# Sequence swaps in a nanobody against the transcriptional repressor PagR

The target is the transcriptional repressor PagR from Planctomycetota.

Target sequence: MQSASKPTEQELELKVLEMAADVLKVLAHPYRLKIVELLSENRLSVGDLAEHLDLAHNAVSQHLSQMKAHGILDVVRVGRTAYYHVINPNATNVIKCIKEHGCGRKQ

Starting nanobody, with both chains numbered sequentially: QVQLVESGGGSVQAGGSLRLSCAASGTTDRLHVLGWFRQAPGKEREGVAALIADGGPAYYADSVKGRFTVSLDNAKNTVYLQMNSLKPEDTALYYCAADEKGGGDLFSESSYKYWGQGTQVTVSA

The predicted pose of the binder on its target:
């Protein structure tokens, strides 16, 4: 006979949750979520992203700058072209979760 | 602090394939960017492929996109350049390069501190 085991006592520290909340605030925008999706699957320039999102170049650059400032993206230069890429695996995991479960599927 | 040694060059007919290797030794855990350059006779050295370490993306020159693939085996500290559908225009001395920061243009020689001695690739028509 075996009693139900309790979950382990390993809890996330509040400091870790504060860092995660900051990342989630930055990602709480449909264009930013789309940027993470596109960059996780493709090597796209700022111009490519602007075309894909139907946004002005400077509007896309503002999103990218904010996402970089919060550790979601980094940038490299190839010739005259800037390419952003995802450096935070939790951002990629958010997109994966959305694709697998969708909004409203759990409601 | 880092030494790079290329190997795998040789002669191949057009349409053929070769895989170049670049073995890295020394303090390799700090390397952030890895690149492949080539220099054809009488021409300046040009970047052909670059890789951001630790699962980062790869980038390719337009002239090789779709034909060349760069990869890294962390266990062996070895960078590979798989070259498929080779053309006579790909004939060159191929160099492996690496840097700890990668703060500049990935296809600029000045972005890389460490360099190998080169391996020759010759593609016959």
């Amino acid at each position: 006979m075996q009693s139900a085991s309790k979950p382990t006592e390993q809890e996330l520290e509040l400091k870790v949750l504060e860092m995660a909340a900051d990342v989630l605030k930055v990602l709480a925008h449909p264009y930013r979520l789309k940027i993470v999706e596109l960059l996780s699957e493709n090597r796209l320039s700022v111009g490519d992203l602007a075309e894909h999102l139907d946004l002005a170049h400077n509007a896309v650059s503002q999103h990218l700058s904010q996402m970089k400032a919060h550790g979601i993206l980094d940038v490299v230069r190839v010739g005259r072209t800037a390419y952003y890429h995802v450096i935070n695996p939790n951002a990629t995991n958010v997109i994966k979760c959305i694709k697998e479960h969708g909004c409203g599927r759990k409601q | 602090q880092v030494q790079l040694v290329e190997s795998g060059g040789g002669s191949v007919q057009a349409g053929g394939s070769l895989r170049l290797s670049c073995a890295a030794s020394g303090t390799t855990d700090r390397l952030h960017v890895l690149g492949w350059f080539r220099q054809a006779p009488g021409k300046e050295r040009e970047g052909v492929a670059a890789l951001i370490a630790d699962g980062g993306p790869a980038y390719y020159a337009d002239s090789v996109k779709g034909r060349f693939t760069v990869s890294l085996d962390n266990a062996k500290n070895t960078v590979y350049l798989q070259m498929n559908s080779l053309k006579p225009e790909d004939t060159a001395l191929y160099y492996c390069a690496a840097d700890e920061k990668g703060g500049g243009d990935l296809f600029s020689e000045s972005s890389y501190k460490y360099w190998g001695q080169g391996t020759q690739v010759t593609v016959s028509a």

Every structure and outcome below is computed by a structure prediction model, and none has been tested at the bench.

## Candidate 1: Y59W, D105N, L106G

The parent here is the starting nanobody. In CDR2, its Tyr59 lies against target Arg43, Val76, Val78 and Tyr83. In CDR3, the Asp105 side chain touches Val78 and hydrogen-bonds the backbone of Gly79, while Leu106 covers Val76 and Val78 and pairs backbone to backbone with Arg77.

The Y59W, D105N, L106G variant is thought to leave this binder less able to bind the target, so the parent stays. The model finds no reliable placement for the new residues. Glycine has no side chain to cover the two valines, which may contribute, but the three swaps cannot be separated.

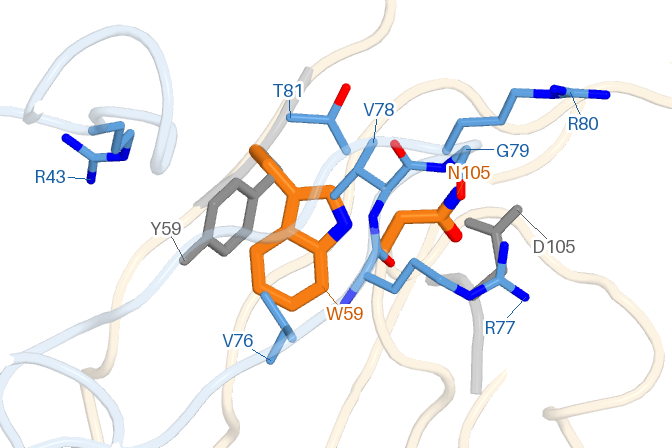
Close-up of Y59W and D105N laid onto the earlier pose, with the old side chains gray, the new ones orange and target residues, including Arg43, Val76 and Val78, blue. The close-ups each come from a single predicted structure, whose polar contacts are dashed; the description keeps to bonds found in a majority of the models.

## Candidate 2: A58W, F107L

Ala58 in CDR2 offers a backbone hydrogen bond to target Arg43. Phe107 in CDR3 rests on target Val78.

Modeling suggests that A58W with F107L, versus the parent, loosens binding to the target; the parent is kept. Neither new residue is placed with confidence. Tryptophan is far larger than alanine and may not fit at position 58, though the leucine swap could also matter.

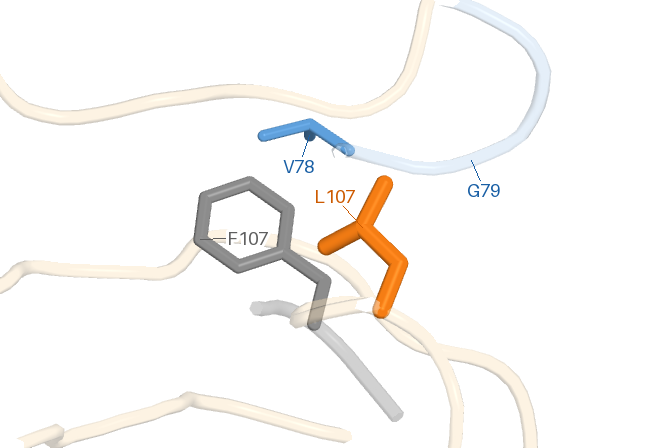
Close-up of F107L near target Val78 and Gly79.

## Candidate 3: P57A, Y59A, L106Y

Pro57 in CDR2 sits against target Arg43 and His85. Tyr59 and Leu106 have the contacts described for the first candidate.

When P57A, Y59A and L106Y are introduced into the parent, predicted binding is weakened, and the parent is unchanged. No dependable pose emerges. Alanine at 59 removes most of a side chain that spans four target residues, a plausible part of the loss.

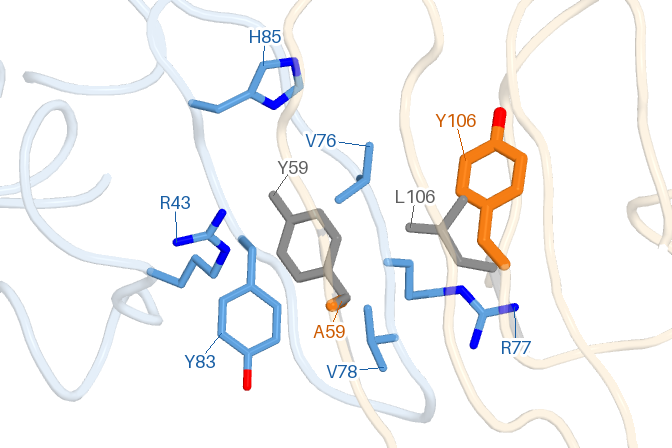
Close-up of Y59A and L106Y laid onto the earlier pose, with target Arg43, Val76, Val78 and Tyr83 among the residues drawn.

## Candidate 4: A58P, D105T, L106K

These swaps revisit the Ala58 backbone bond to target Arg43, the Asp105 contacts with Val78 and Gly79, and the Leu106 cover over Val76 and Val78.

The A58P, D105T, L106K variant is thought to leave this binder less able to bind the target, and it is not carried forward. Again the model commits to no clear placement. Lysine probably suits position 106 poorly, since it sets a charge against two greasy valines.

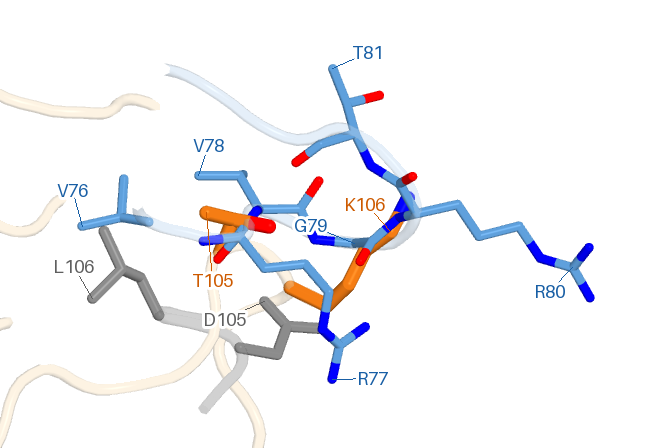
Close-up of D105T and L106K laid onto the earlier pose, with target Val76, Arg77, Val78 and Gly79 among the residues drawn.

## Candidate 5: A53T, G102S

Neither Ala53 in CDR2 nor Gly102 in CDR3 holds a steady contact with the target in the parent.

The modeled complex suggests that A53T with G102S, versus the parent, tightens binding to the target. Both swaps are carried forward. Thr53 still makes no steady contact, but the Ser102 side chain hydrogen-bonds and touches target Asp74, and its backbone bonds His85. Serine's hydroxyl, absent from glycine, is a likely asset beside Asp74.

The pose also shifts. Ile52 reaches His85, Asp54 forms a salt bridge with Arg43, and Pro57 gains a backbone bond to Arg43 but leaves His85. Tyr59 loses Val76, and Asp105 loses its bond to Gly79.

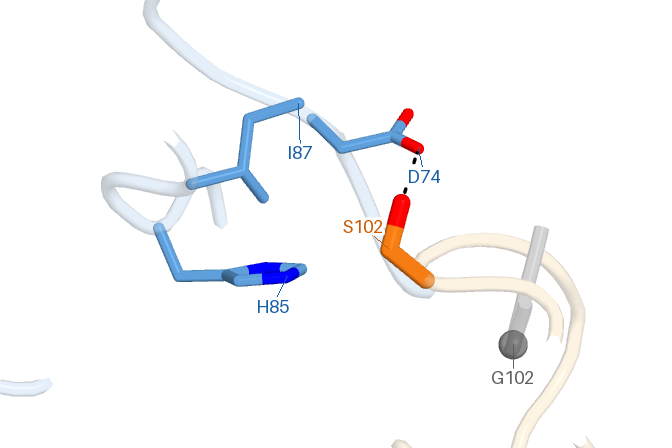
Close-up of G102S beside target Asp74, His85 and Ile87, with the old binder laid onto the new pose.

## Candidate 6: P57L, S102Y, G104Y

In the new parent, Pro57 touches target Arg43 and bonds it through its backbone. Ser102 engages Asp74 and His85, and Gly104 in CDR3 pairs backbone to backbone with target Val75 and Arg77.

When P57L, S102Y and G104Y are introduced into the parent, predicted binding is greatly weakened, and the parent stands. The contacts are no longer modeled with confidence. Tyrosine's bulk at 104 may disturb the close backbone pairing that glycine allows.

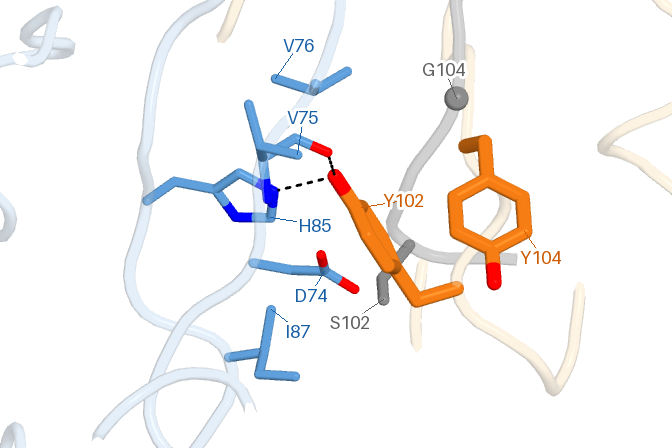
Close-up of S102Y and G104Y near target Asp74, Val75, Val76 and His85.

## Candidate 7: I52V, D54L, G104E

Ile52 in CDR2 covers target Val76 and His85, Asp54 forms the salt bridge with Arg43, and Gly104 keeps its pairing with Val75 and Arg77.

The I52V, D54L, G104E variant is thought to leave this binder far less able to bind the target, so the parent remains. No trustworthy arrangement is found. Glutamate, like tyrosine before it, puts a side chain where glycine has none, which may again be costly.

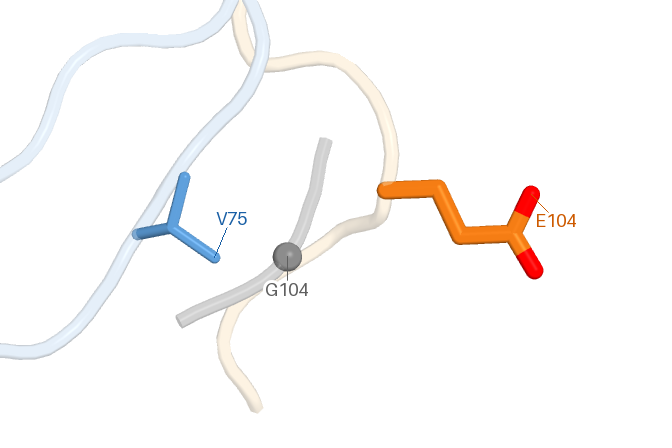
Close-up of G104E beside target Val75.

## Candidate 8: I52T, D105Y

Ile52 covers target Val76 and His85, and Asp105 now lies against target Arg77.

The modeled complex suggests that I52T with D105Y, versus the parent, loosens binding to the target; neither swap is kept. Thr52 turns to Arg43, touching and hydrogen-bonding it, while Tyr105 stays on Arg77. Tyr59 regains Val76 but leaves Arg43, and Pro57 loses its backbone bond there. Threonine is more polar than isoleucine, and the lost greasy cover over Val76 and His85 may outweigh its new bond.

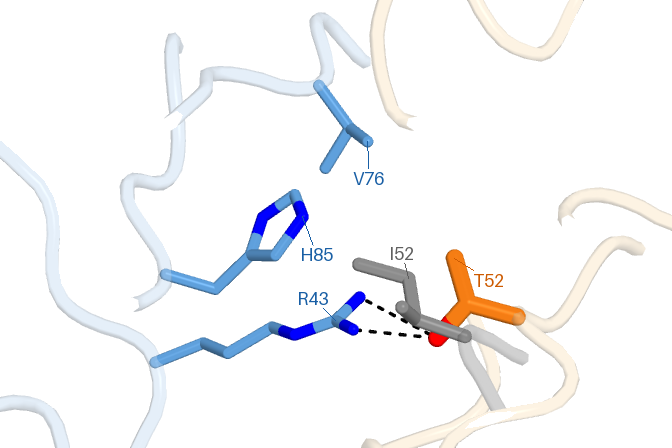
Close-up of I52T near target Arg43, Val76 and His85.

## Candidate 9: P57F, D105E

Pro57 touches target Arg43 and bonds it through its backbone, while Asp105 rests on target Arg77.

When P57F and D105E are introduced into the parent, predicted binding is improved, and both swaps are carried forward. Phe57 spreads over target Glu41, Asn42 and Arg43, and Glu105 holds its place on Arg77. Ala58 takes up a backbone bond to Arg43 and Tyr59 regains Val76, although Asp54 gives up its salt bridge with Arg43 and Tyr59 its hydrogen bond there. Phenylalanine's larger, aromatic surface probably helps, but D105E is not tested apart from it.

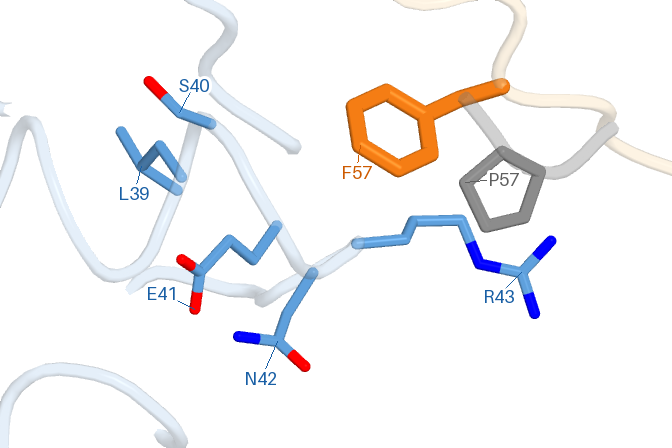
Close-up of P57F against target Leu39, Ser40, Glu41, Asn42 and Arg43.

## Candidate 10: V33I, I52L, D54R

Val33 in CDR1 has no steady target contact. Ile52 covers target Val76 and His85, and Asp54 now only grazes His85, Val86 and Ile87.

The V33I, I52L, D54R variant is thought to leave this binder better able to bind the target, and it becomes the parent. Ile33 still makes no steady contact, and Leu52 keeps His85 but not Val76. Arg54 settles on target Pro89; its longer side chain plausibly explains the added reach, though the gain belongs to the three swaps together.

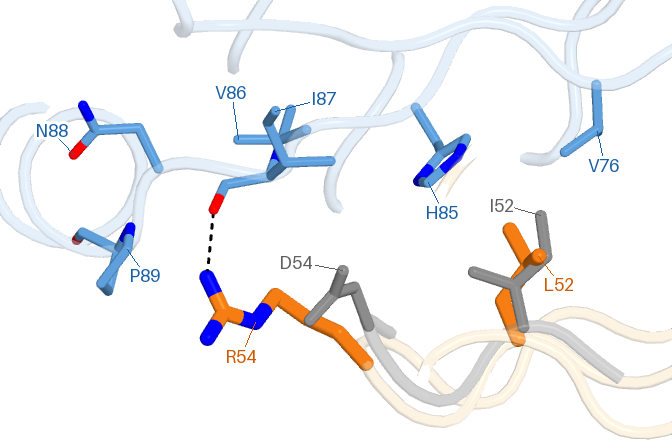
Close-up of I52L and D54R, with target Val76, His85, Val86 and Pro89 among the residues drawn.

## Candidate 11: F57L, L106V, F107I

Phe57 now covers target Leu39, Ser40, Glu41, Asn42 and Arg43. Leu106 sits on Val76 and Val78 and pairs with the Arg77 backbone, and Phe107 rests on Val78.

The modeled complex suggests that F57L, L106V and F107I, versus the parent, greatly loosen binding to the target, and the parent holds. Leu57 makes only glancing contacts, Val106 keeps Val76 and the backbone pairing but loses Val78, and Ile107 stays on Val78. Glu105 gains a hydrogen bond to the Gly79 backbone, while Ser102 no longer packs against Asp74. Smaller side chains at 57 and 106 likely cover less of the target.

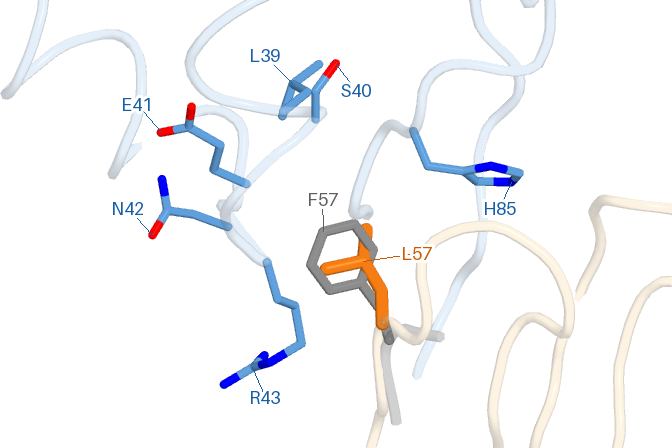
Close-up of F57L near target Leu39, Glu41, Asn42, Arg43 and His85.

## Candidate 12: F57H, Y59L

Phe57 has its broad contact from target Leu39 to Arg43, and Tyr59 touches Arg43, Val76, Val78 and Tyr83.

When F57H and Y59L are introduced into the parent, predicted binding is weakened, so neither is kept. His57 hydrogen-bonds the backbones of Leu39 and Asn42 and still touches Glu41, Asn42 and Arg43. Leu59 loses only Val76, which Leu52 picks up, and His32 reaches Ile87. These contacts do not explain the loss; trading two aromatic side chains for a more polar ring and a smaller chain may be part of it.

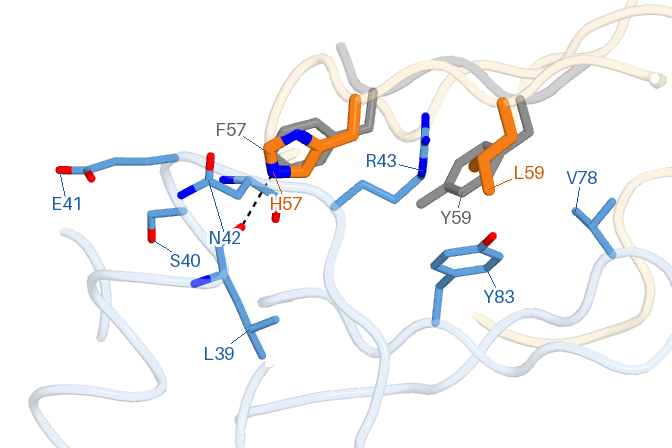
Close-up of F57H and Y59L, with target Leu39, Asn42, Arg43, Val78 and Tyr83 among the residues drawn.

## Candidate 13: F57I, G104N

Phe57 covers the Leu39 to Arg43 stretch of the target, and Gly104 pairs with the backbones of Val75 and Arg77.

The F57I, G104N variant is thought to leave this binder far less able to bind the target, and the parent is retained. The model gives no firm placement. Isoleucine lacks the aromatic ring and asparagine adds bulk at 104; either could contribute.

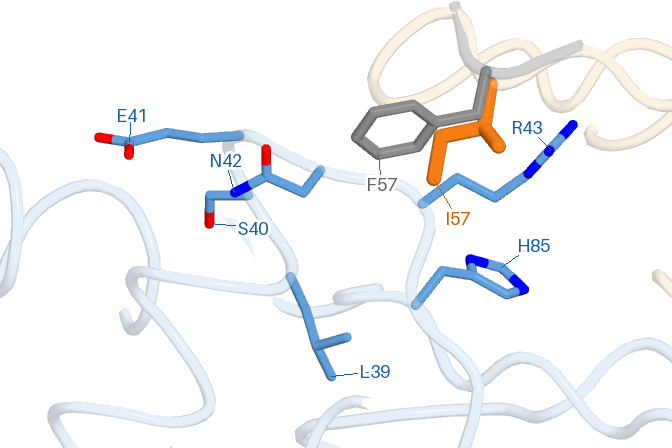
Close-up of F57I laid onto the earlier pose, near target Leu39, Glu41, Asn42 and Arg43.

## Candidate 14: F57R, Y59Q, F107K

This candidate replaces three aromatic residues: Phe57 on the Leu39 to Arg43 stretch, Tyr59 on Arg43, Val76, Val78 and Tyr83, and Phe107 on Val78.

Modeling suggests that F57R, Y59Q and F107K, versus the parent, greatly loosen binding to the target; none is adopted. Their positions cannot be read with confidence. Polar and charged groups probably suit the greasy valines poorly.

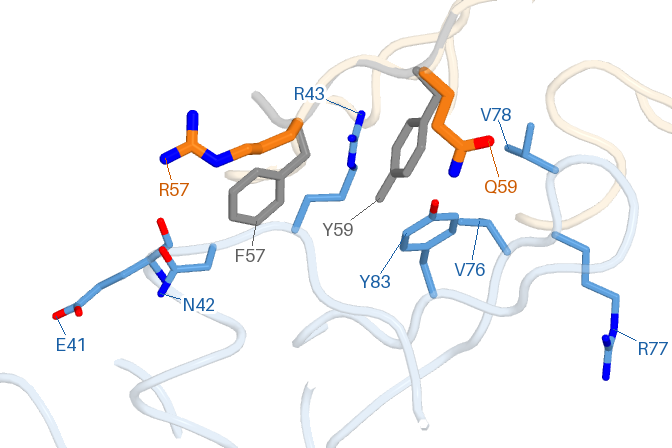
Close-up of F57R and Y59Q laid onto the earlier pose, with target Glu41, Arg43, Val76 and Tyr83 among the residues drawn.

## Candidate 15: R54D, F57K, G104N

Arg54 rests on target Pro89, Phe57 covers Leu39 to Arg43, and Gly104 pairs with Val75 and Arg77.

When R54D, F57K and G104N are introduced into the parent, predicted binding is greatly weakened, and the parent is unchanged. No well-defined interface is modeled. Lysine at 57 brings a positive charge close to target Arg43, a possible source of repulsion.

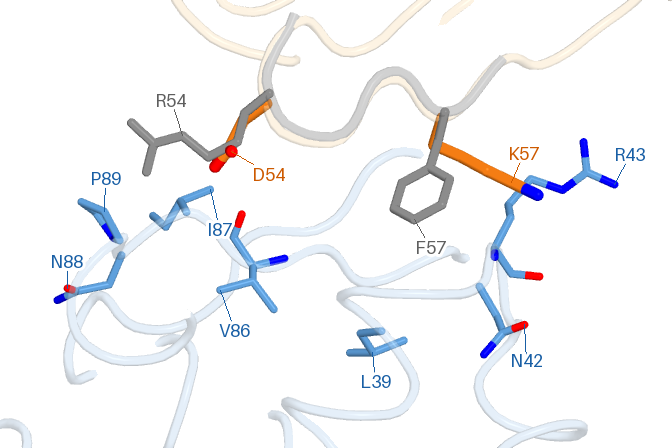
Close-up of R54D and F57K laid onto the earlier pose, with target Asn42, Arg43, Val86 and Pro89 among the residues drawn.

## Candidate 16: R54D, F57P

Both swaps restore residues from the starting nanobody, in place of Arg54 on target Pro89 and Phe57 on Leu39 to Arg43.

The R54D, F57P variant is thought to leave this binder less able to bind the target, and the parent remains. Asp54 merely skims His85 and Val86, and Pro57 touches only Arg43. The shorter and smaller side chains probably give up useful surface, though their shares are unknown.

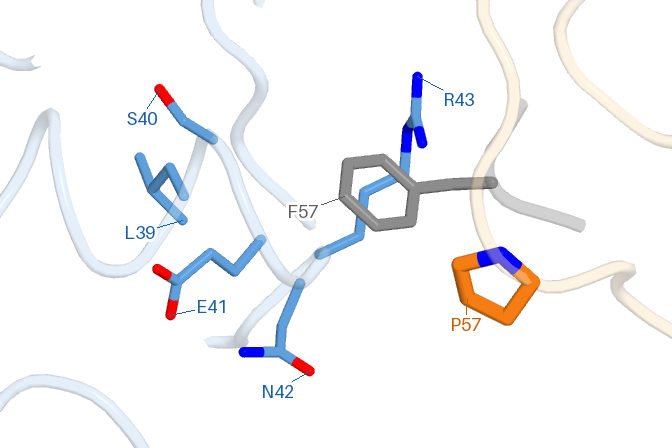
Close-up of F57P near target Leu39, Ser40, Glu41, Asn42 and Arg43.

## Candidate 17: R54S, F57P, S102G

Arg54 and Phe57 have the same contacts as before, and Ser102 bonds target Asp74 and His85.

Modeling suggests that R54S, F57P and S102G, versus the parent, greatly loosen binding to the target, so all three are dropped. The interface is not confidently resolved. Glycine removes the hydroxyl that meets Asp74, one likely cost among three changes.

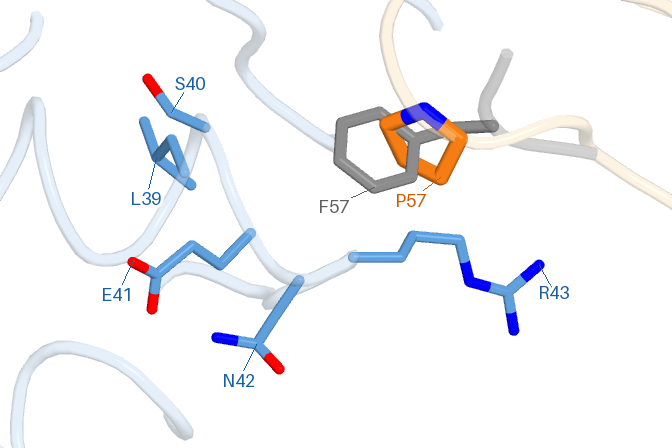
Close-up of F57P in this candidate, near target Leu39, Ser40, Glu41, Asn42 and Arg43.

## Candidate 18: H32K, G55N, D99T

His32 in CDR1, Gly55 in CDR2 and Asp99 in CDR3 have no steady target contact in the parent.

When H32K, G55N and D99T are introduced into the parent, predicted binding is improved, and all three are carried forward. Lys32 and Thr99 still lack steady contacts, and Asn55 just brushes His85. Nearby, the Arg54 side chain gains a hydrogen bond to the Val86 backbone. That may help, but the contacts leave most of the gain unexplained.

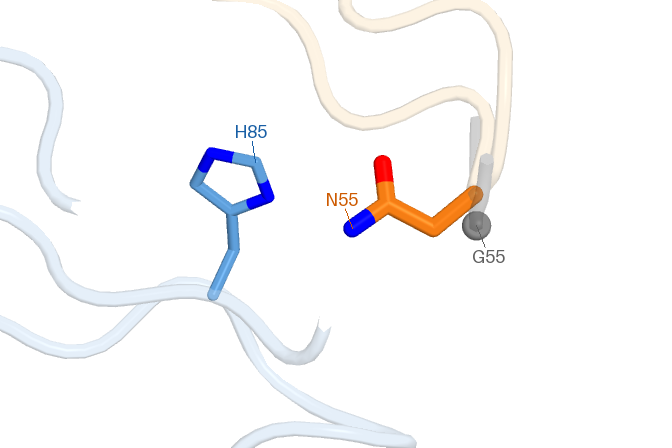
Close-up of G55N beside target His85.

## The final design

The last candidate is the overall best, and is predicted to bind far better than the starting nanobody. It carries H32K, V33I, I52L, A53T, D54R, G55N, P57F, D99T, G102S and D105E.

Final sequence: QVQLVESGGGSVQAGGSLRLSCAASGTTDRLKILGWFRQAPGKEREGVAALLTRNGFAYYADSVKGRFTVSLDNAKNTVYLQMNSLKPEDTALYYCAATEKSGGELFSESSYKYWGQGTQVTVSA

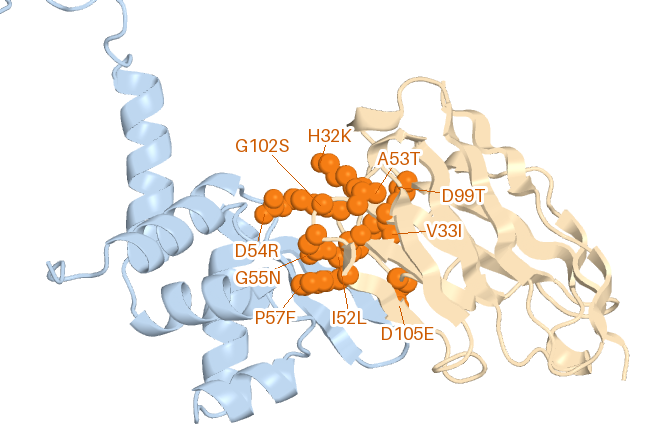
The whole final complex, with the target pale blue, the binder pale orange and the side chains that differ from the start shown as orange spheres.

## What this target wants from a binder

The predictions favor a CDR2 with a large aromatic residue at 57, lying over target Glu41, Asn42 and Arg43. Leucine, isoleucine, histidine, proline, lysine and arginine all fare worse there, though always alongside other swaps. Tyrosine is favored at 59, against Arg43, Val76, Val78 and Tyr83; tryptophan, alanine, leucine and glutamine appear only in weaker candidates. Leucine at 52 and arginine at 54 arrive together in an improvement, with Arg54 finally bonding the Val86 backbone and Thr92.

In CDR3, the predictions favor serine at 102 to meet Asp74, bare glycine at 104 for backbone pairing with Val75 and Arg77, and greasy residues at 106 and 107 over the valines. Glutamate at 105, beside Arg77, comes in with Phe57, so its own value is uncertain.

The clearest things to avoid are any side chain at 104, since all three tried accompany large predicted losses, and charge at 106 or 107. Since nearly every candidate combines swaps, these remain preferences to test singly.